Designing a minibinder against the SqdX protein

Target, the SqdX protein from Faecalibacterium: MEDMTQEQRKKTKEALSRCGQKNWVYGPCNWGWKRAIQLAEEYYREADPGLRGSILQLRYMERRRREEVMDKLNISYSTYQKAHDDLLSTIAVFAAHYGEL

Starting minibinder, 94 residues: MSEREVREEARRIREEARDLEEVGRGALELLRRGAEGGSPEAERIYRSAERVVRSAERLKRENPRRYEKAKGPIRVLLIELLREMAEALRREEQ

Modelled complex:
């Protein structure tokens, strides 16, 4: 619940990058991270599918570059960064519950 | 206390637009009662919920704008903790 530290932000972003891959070659995504990301997907499907939910899908599940995501969503860098930080914070909240942070 | 009672509270939180502080207080009381049964799992769930609620209260005091953004995720987490407690109580009945 507290403000996410830079280290927690980094760990969350790395986990999200790993766990969004269908064919991760070097081992499975930890169950706790997978569950945390799943909860975030479910949450944003209802709360904000058009921005934060779309960033989760396009950037991490489909692995598109940030600039492509910004173009597809027609948003500024500032808007993208704020929404992206919110997405990471949400996942970090769930991940802490599952013992990953 | 029964798994049914806990599961019904999780449903009400999901379906009703109640204030998060009220939701947190009610969930904690129900989870505390569940933990009185004594299983290690139920105790862990209660302590996790206690940390969630305390952290949310601190966030509200110290960073209200961030708190407003976190309310949705905190509500989801409280629902999940209640579901975990309901399952723990179900296992104890077997």
């Amino acid at each position: 619940m507290e403000d996410m530290t830079q280290e927690q932000r980094k760990k969350t972003k790395e986990a999200l990058s790993r766990c969004g891959q269908k064919n991760w070659v070097y081992g499975p995504c930890n169950w706790g991270w997978k569950r945390a990301i799943q909860l975030a997907e479910e949450y944003y499907r209802e709360a904000d599918p058009g921005l934060r939910g779309s960033i989760l899908q396009l950037r991490y599940m489909e692995r598109r570059r940030r600039e492509e995501v910004m173009d597809k969503l027609n948003i500024s860098y500032s808007t993208y960064q704020k929404a992206h930080d919110d997405l990471l914070s949400t996942i970090a909240v769930f991940a802490a519950h599952y013992g990953e942070l | 206390m029964s798994e049914r009672e806990v599961r019904e509270e999780a449903r009400r939180i999901r379906e009703e637009a109640r204030d998060l502080e009220e939701v947190g207080r009610g969930a904690l009381e129900l989870l505390r009662r569940g933990a009185e049964g004594g299983s290690p799992e139920a105790e862990r769930i209660y302590r996790s919920a206690e940390r969630v609620v305390r952290s949310a209260e601190r966030l509200k005091r110290e960073n209200p704008r961030r708190y407003e953004k976190a309310k949705g995720p905190i509500r989801v987490l409280l629902i999940e903790l209640l579901r975990e407690m309901a399952e723990a109580l179900r296992r104890e009945e077997q």

The site is a largely helical surface. Along the binder's fourth helix, Pro73, Val76, Leu77 and Leu81 cover a patch formed by target Tyr43, Thr90, Phe94 and His97. Around it, binder Arg66, Lys69 and Glu80 form salt bridges with target Asp3, Asp86 and Arg35, respectively, while the binder's third helix lies against target Met1.

All structures and outcomes here are computed, and none is measured in a laboratory. Each mutant is made from the incumbent, the best binder so far, and compared with it.

1. Problem: What do Ala56→Leu and Leu77→Asp do to the starting design? Solution: Predicted affinity decreases sharply, and the incumbent stays. Leu77 normally rests on target Phe94 and His97, while Ala56 only grazes target Met1. The mutant cannot be placed reliably. Burying a carboxylate against aromatic rings is a plausible cost, though the edits are not separated.

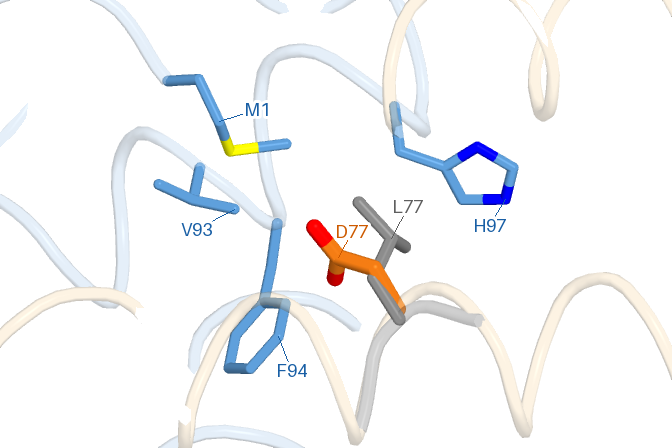
Leu77→Asp is laid onto the earlier pose near target Met1, Val93, Phe94 and His97, with the old side chain gray, the new one orange and target residues blue. Only one of the repeated predictions is pictured each time, with dashes for its possible hydrogen bonds; the text counts only contacts that most of the models share.

2. Problem: How does a mutant with Leu59→Tyr and Glu80→Ile fare? Solution: Computed binding goes far down, so neither edit is kept. No trustworthy pose emerges, but isoleucine cannot reproduce Glu80's salt bridge to target Arg35 or its hydrogen bond to target Tyr98. Tyrosine may also fit poorly where Leu59 meets target Met1.

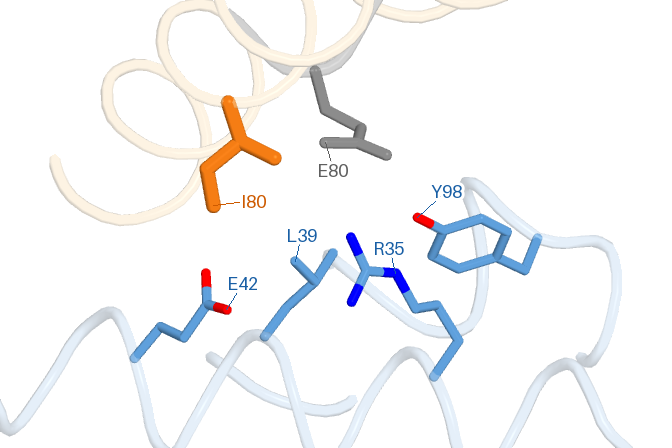
Glu80→Ile is shown with target Arg35, Leu39, Glu42 and Tyr98.

3. Problem: What follows from Ile74→Val with Leu77→His? Solution: The pair is predicted to weaken binding greatly and is dropped. The mutant's placement is uncertain. Valine shortens a side chain that touches target Met1, and histidine brings polarity to the spot facing target Phe94 and His97. Together with the first mutant, this suggests that position 77 prefers a nonpolar residue.

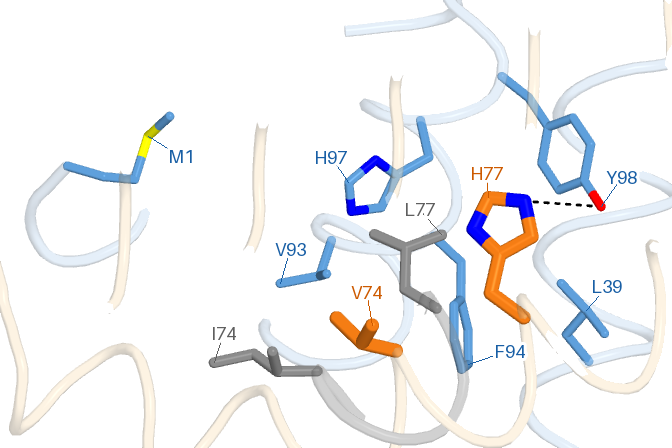
Leu77→His and Ile74→Val appear near target Met1, Val93, Phe94 and His97.

4. Problem: What is the effect of Ile74→Leu and Glu84→His? Solution: Predicted binding is reduced, and the starting design remains the incumbent. Residue 74 trades target Met1 for Val93, and binder Val52 also loses Met1. His84 gives up glutamate's hydrogen bond to target His97 and finds no stable partner. Either edit could be responsible.

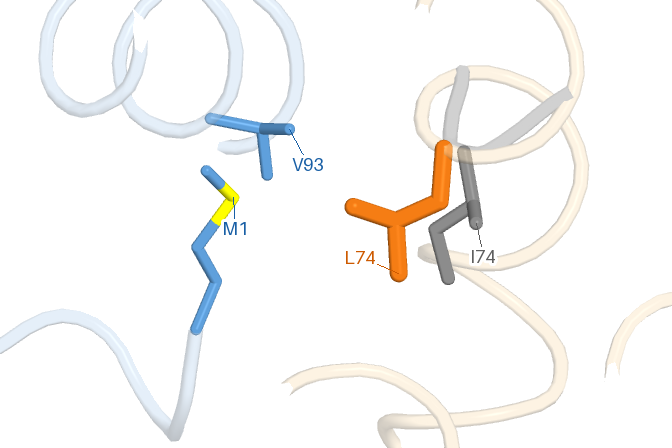
Ile74→Leu is drawn with target Met1 and Val93.

5. Problem: How do Arg32→Glu and Val76→His affect the design? Solution: Predicted affinity increases, making this mutant the incumbent. Val76 lies on target Tyr43 and Phe94, whereas His76 contacts target Leu39, Glu42 and Tyr43 and hydrogen-bonds to the Leu39 backbone. The ring's longer reach is the likelier cause, since residue 32, on the second helix, has no lasting target contact in either form.

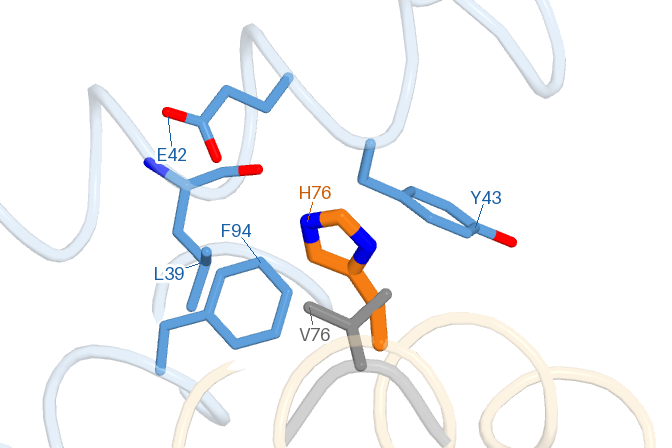
Val76→His is shown among target Leu39, Glu42, Tyr43 and Phe94.

6. Problem: What happens with Arg58→Phe and Glu80→Trp? Solution: Computed binding goes down, and the incumbent holds. Residue 58 loses only a faint touch on target Met1. Trp80 lies against target Arg35, Leu39 and Glu42 but cannot form glutamate's salt bridge, and binder His76 loses its packing on Leu39. New bridges from binder Arg83 to target Glu42 and binder Glu84 to target Arg35 apparently do not compensate.

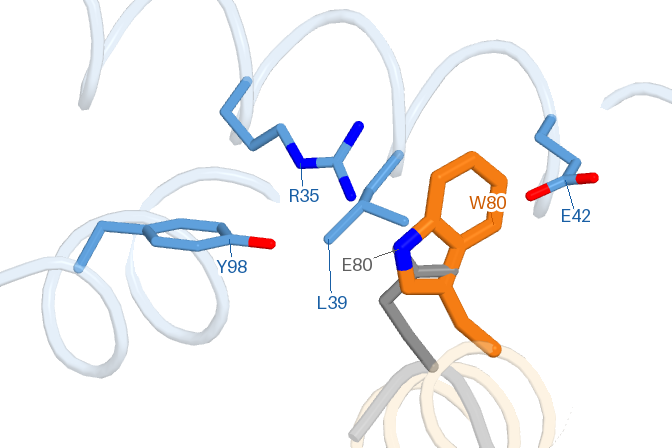
Glu80→Trp appears beside target Arg35, Leu39, Glu42 and Tyr98.

7. Problem: Where do Ser55→Tyr and Glu80→Tyr lead? Solution: They are predicted to weaken binding and are discarded. Tyr55 reaches target Val93, but binder Leu59 loses target Met1. Tyr80 replaces the salt bridge to target Arg35 with a hydrogen bond. A neutral hydroxyl may be a poorer partner for arginine than a carboxylate is.

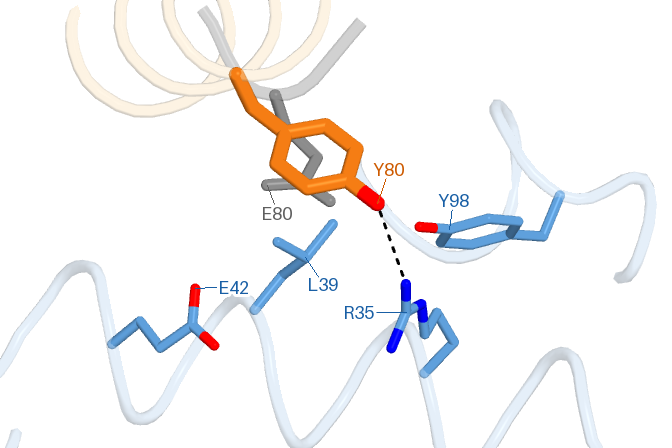
Glu80→Tyr is drawn with target Arg35, Leu39, Glu42 and Tyr98.

8. Problem: What results from Arg66→Tyr with His76→Val? Solution: Predicted binding is greatly reduced, leaving the incumbent in place. Tyr66 rests on target Glu2 and Asp3 without arginine's salt bridge to Asp3. Val76 returns to target Tyr43 and Phe94, surrendering histidine's contacts with Leu39 and Glu42. Both losses may contribute.

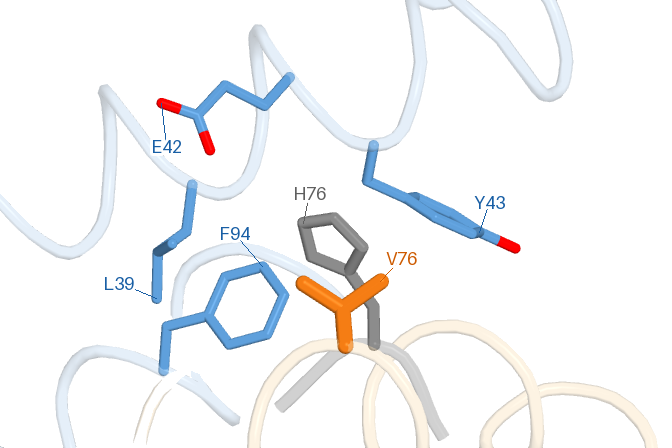
His76→Val is shown with target Leu39, Glu42, Tyr43 and Phe94.

9. Problem: How do Glu62→Arg and His76→Ala compare with the incumbent? Solution: Predicted affinity decreases, so both are set aside. Arg62, on the third helix, gains only a glancing contact with target Glu2. Ala76 keeps target Tyr43 but no longer reaches Leu39 or Glu42, again suggesting that a small residue underfills this position.

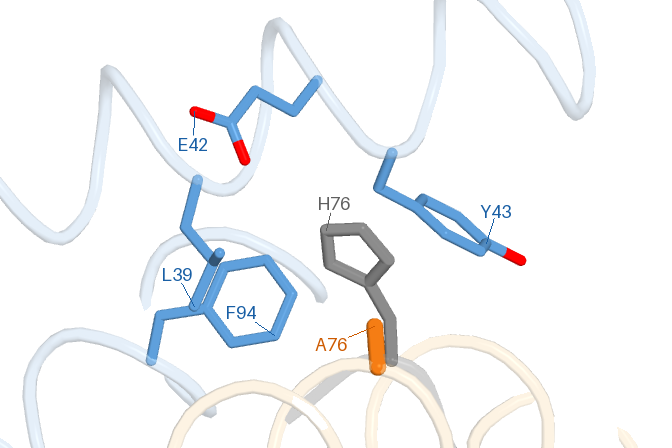
His76→Ala appears among target Leu39, Glu42, Tyr43 and Phe94.

10. Problem: What do Ser55→Ala and Ala70→Leu do? Solution: Computed binding goes up substantially, and this mutant becomes the incumbent. Ala70, on the fourth helix, has no stable partner, whereas Leu70 reaches target Ser89 and Val93. Ala55 settles against target Met1, which serine only brushes, and binder Ile74 regains Met1. Added nonpolar packing probably explains the gain, though each edit's share is unknown.

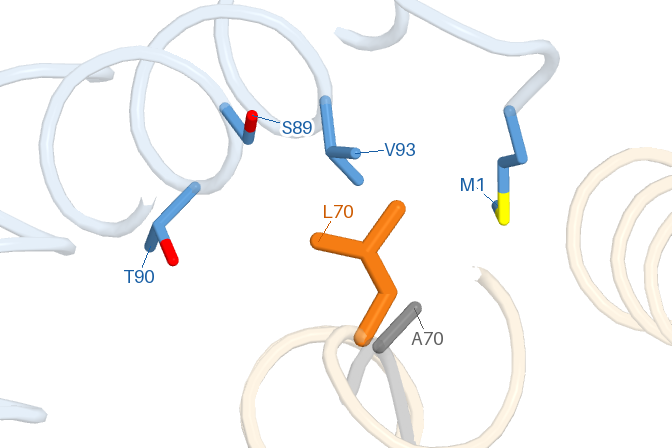
Ala70→Leu is drawn near target Met1, Ser89, Thr90 and Val93.

11. Problem: What comes of Leu70→Met and Leu81→Ile? Solution: Predicted binding is improved, and both edits carry forward. Their partners stay the same: target Ser89 and Val93 for residue 70, and target His97 for residue 81. Binder Ser48 and Glu84, however, gain hydrogen bonds to His97. The reshaped hydrophobic side chains may let the helices seat more snugly.

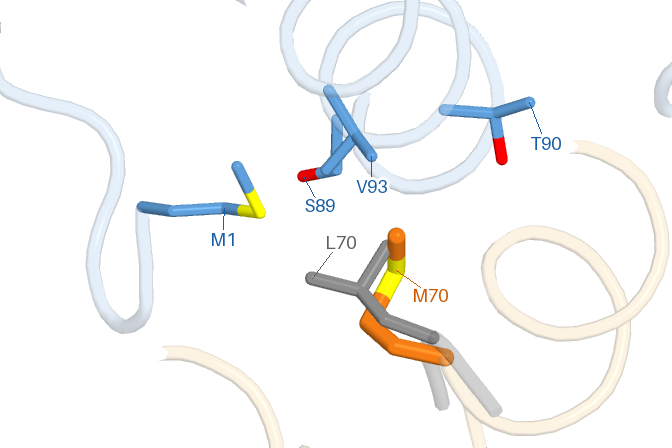
Leu70→Met is shown near target Met1, Ser89, Thr90 and Val93.

12. Problem: How does the design respond to Pro73→Trp and Glu80→Val? Solution: Predicted affinity decreases steeply, and the incumbent stands. Trp73 keeps target Tyr43 and Thr90 but exchanges Phe94 for Val93. Its bulk may disturb its neighbours, since binder Met70 loses target Ser89 and binder His76 loses target Leu39. Val80 still touches Leu39 but forfeits the salt bridge to target Arg35.

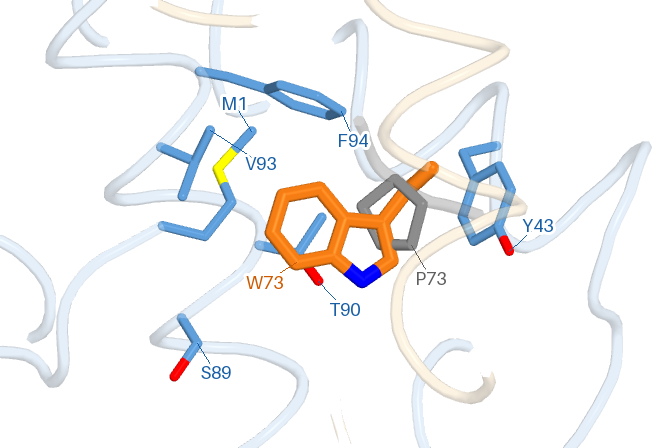
Pro73→Trp appears with target Tyr43, Thr90, Val93 and Phe94.

13. Problem: What is the effect of Arg58→Tyr with Gly72→Leu? Solution: Predicted binding is essentially unchanged, so the incumbent is retained. Residue 58 skims target Glu2 either way. Leu72 makes fuller contact with target Tyr43 than glycine does, while binder Ala55 loses target Met1. These changes may cancel, or both may be minor.

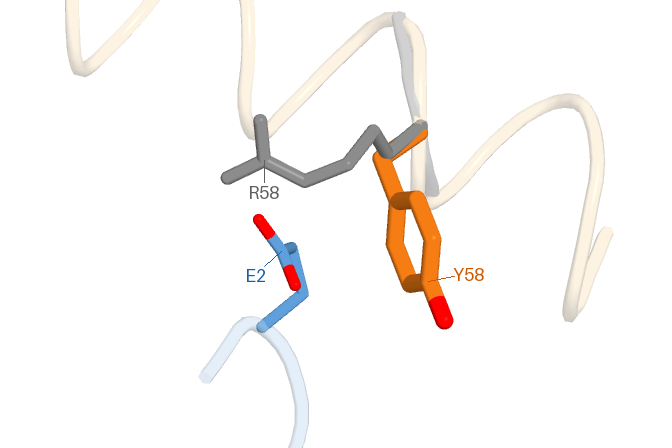
Arg58→Tyr is drawn beside target Glu2.

14. Problem: What happens with His76→Phe and Arg83→Met? Solution: Computed binding stays about level, and neither edit is adopted. In this incumbent His76 rests on target Leu39 and Tyr43. Phe76 keeps both and adds target Glu42 and Ala47, while residue 83 has no steady partner before or after. A ring at position 76 seems sufficient even without hydrogen-bonding atoms.

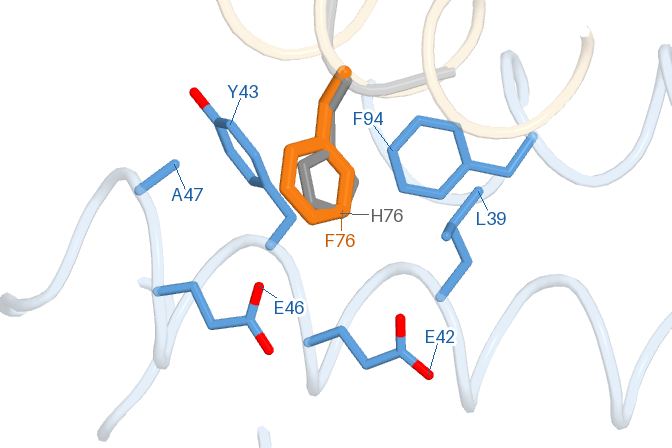
His76→Phe is shown among target Leu39, Glu42, Tyr43 and Ala47.

15. Problem: How do His76→Met and Leu77→Tyr fare? Solution: They are predicted to weaken binding severely and are not kept. Met76 retains target Leu39 and Tyr43 and adds Phe94. Tyr77 adds target Val93 to leucine's partners, but binder Pro73 loses target Phe94. The contacts alone hardly explain so large a drop. Tyrosine may be too bulky or polar here, consistent with the other replacements of Leu77.

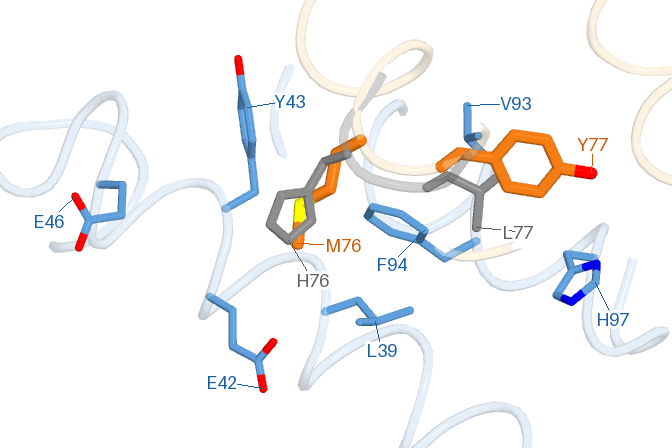
His76→Met and Leu77→Tyr appear with target Leu39, Tyr43, Val93, Phe94 and His97.

16. Problem: What follows from Glu8→Arg and Ser48→Ala? Solution: Predicted affinity barely moves, and the incumbent stays. Residue 8, on the first helix, makes no lasting target contact in either form. Ala48 loses serine's hydrogen bond to target His97, and binder Glu84 loses its bond to target Tyr98, while binder Arg66 gains packing on target Asp3. Those hydrogen bonds appear dispensable.

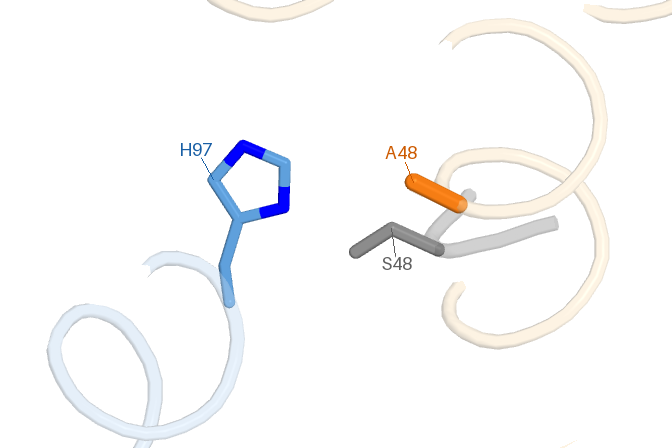
Ser48→Ala is drawn beside target His97.

The best design overall is mutant 11, which carries Arg32→Glu, Ser55→Ala, Ala70→Met, Val76→His and Leu81→Ile. Its predicted binding is far stronger than the starting design's, and its interface is modelled with confidence.

Final sequence: MSEREVREEARRIREEARDLEEVGRGALELLERGAEGGSPEAERIYRSAERVVRAAERLKRENPRRYEKMKGPIRHLLIEILREMAEALRREEQ

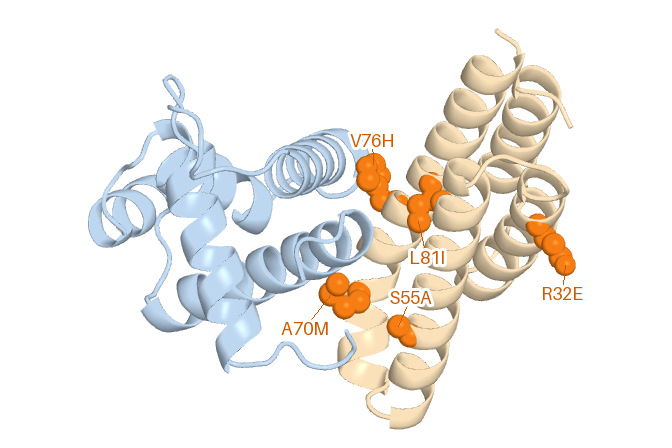
The whole final complex shows the target in pale blue and the binder in pale orange, with side chains that differ from the start as orange spheres.

Against this target, the predictions favor a closely fitted, mostly nonpolar face on the binder's fourth helix. It has compact Pro73 on target Tyr43, Thr90 and Phe94, Leu77 on target Phe94 and His97, and an aliphatic residue such as Ile81 beside His97. Methionine or leucine at binder position 70 reaches target Ser89 and Val93, and histidine or phenylalanine at 76 covers target Leu39 and Tyr43. On the third helix, alanine at 55 suits target Met1.

Around that core, the predictions favor keeping binder Arg66, Lys69 and Glu80 opposite target Asp3, Asp86 and Arg35, although Lys69 is never varied. They disfavor charged, polar or bulky replacements for Leu77, tryptophan at 73, small residues at 76, and loss of charge at 66 or 80. Because every mutant pairs two edits, each preference for a single position remains an inference.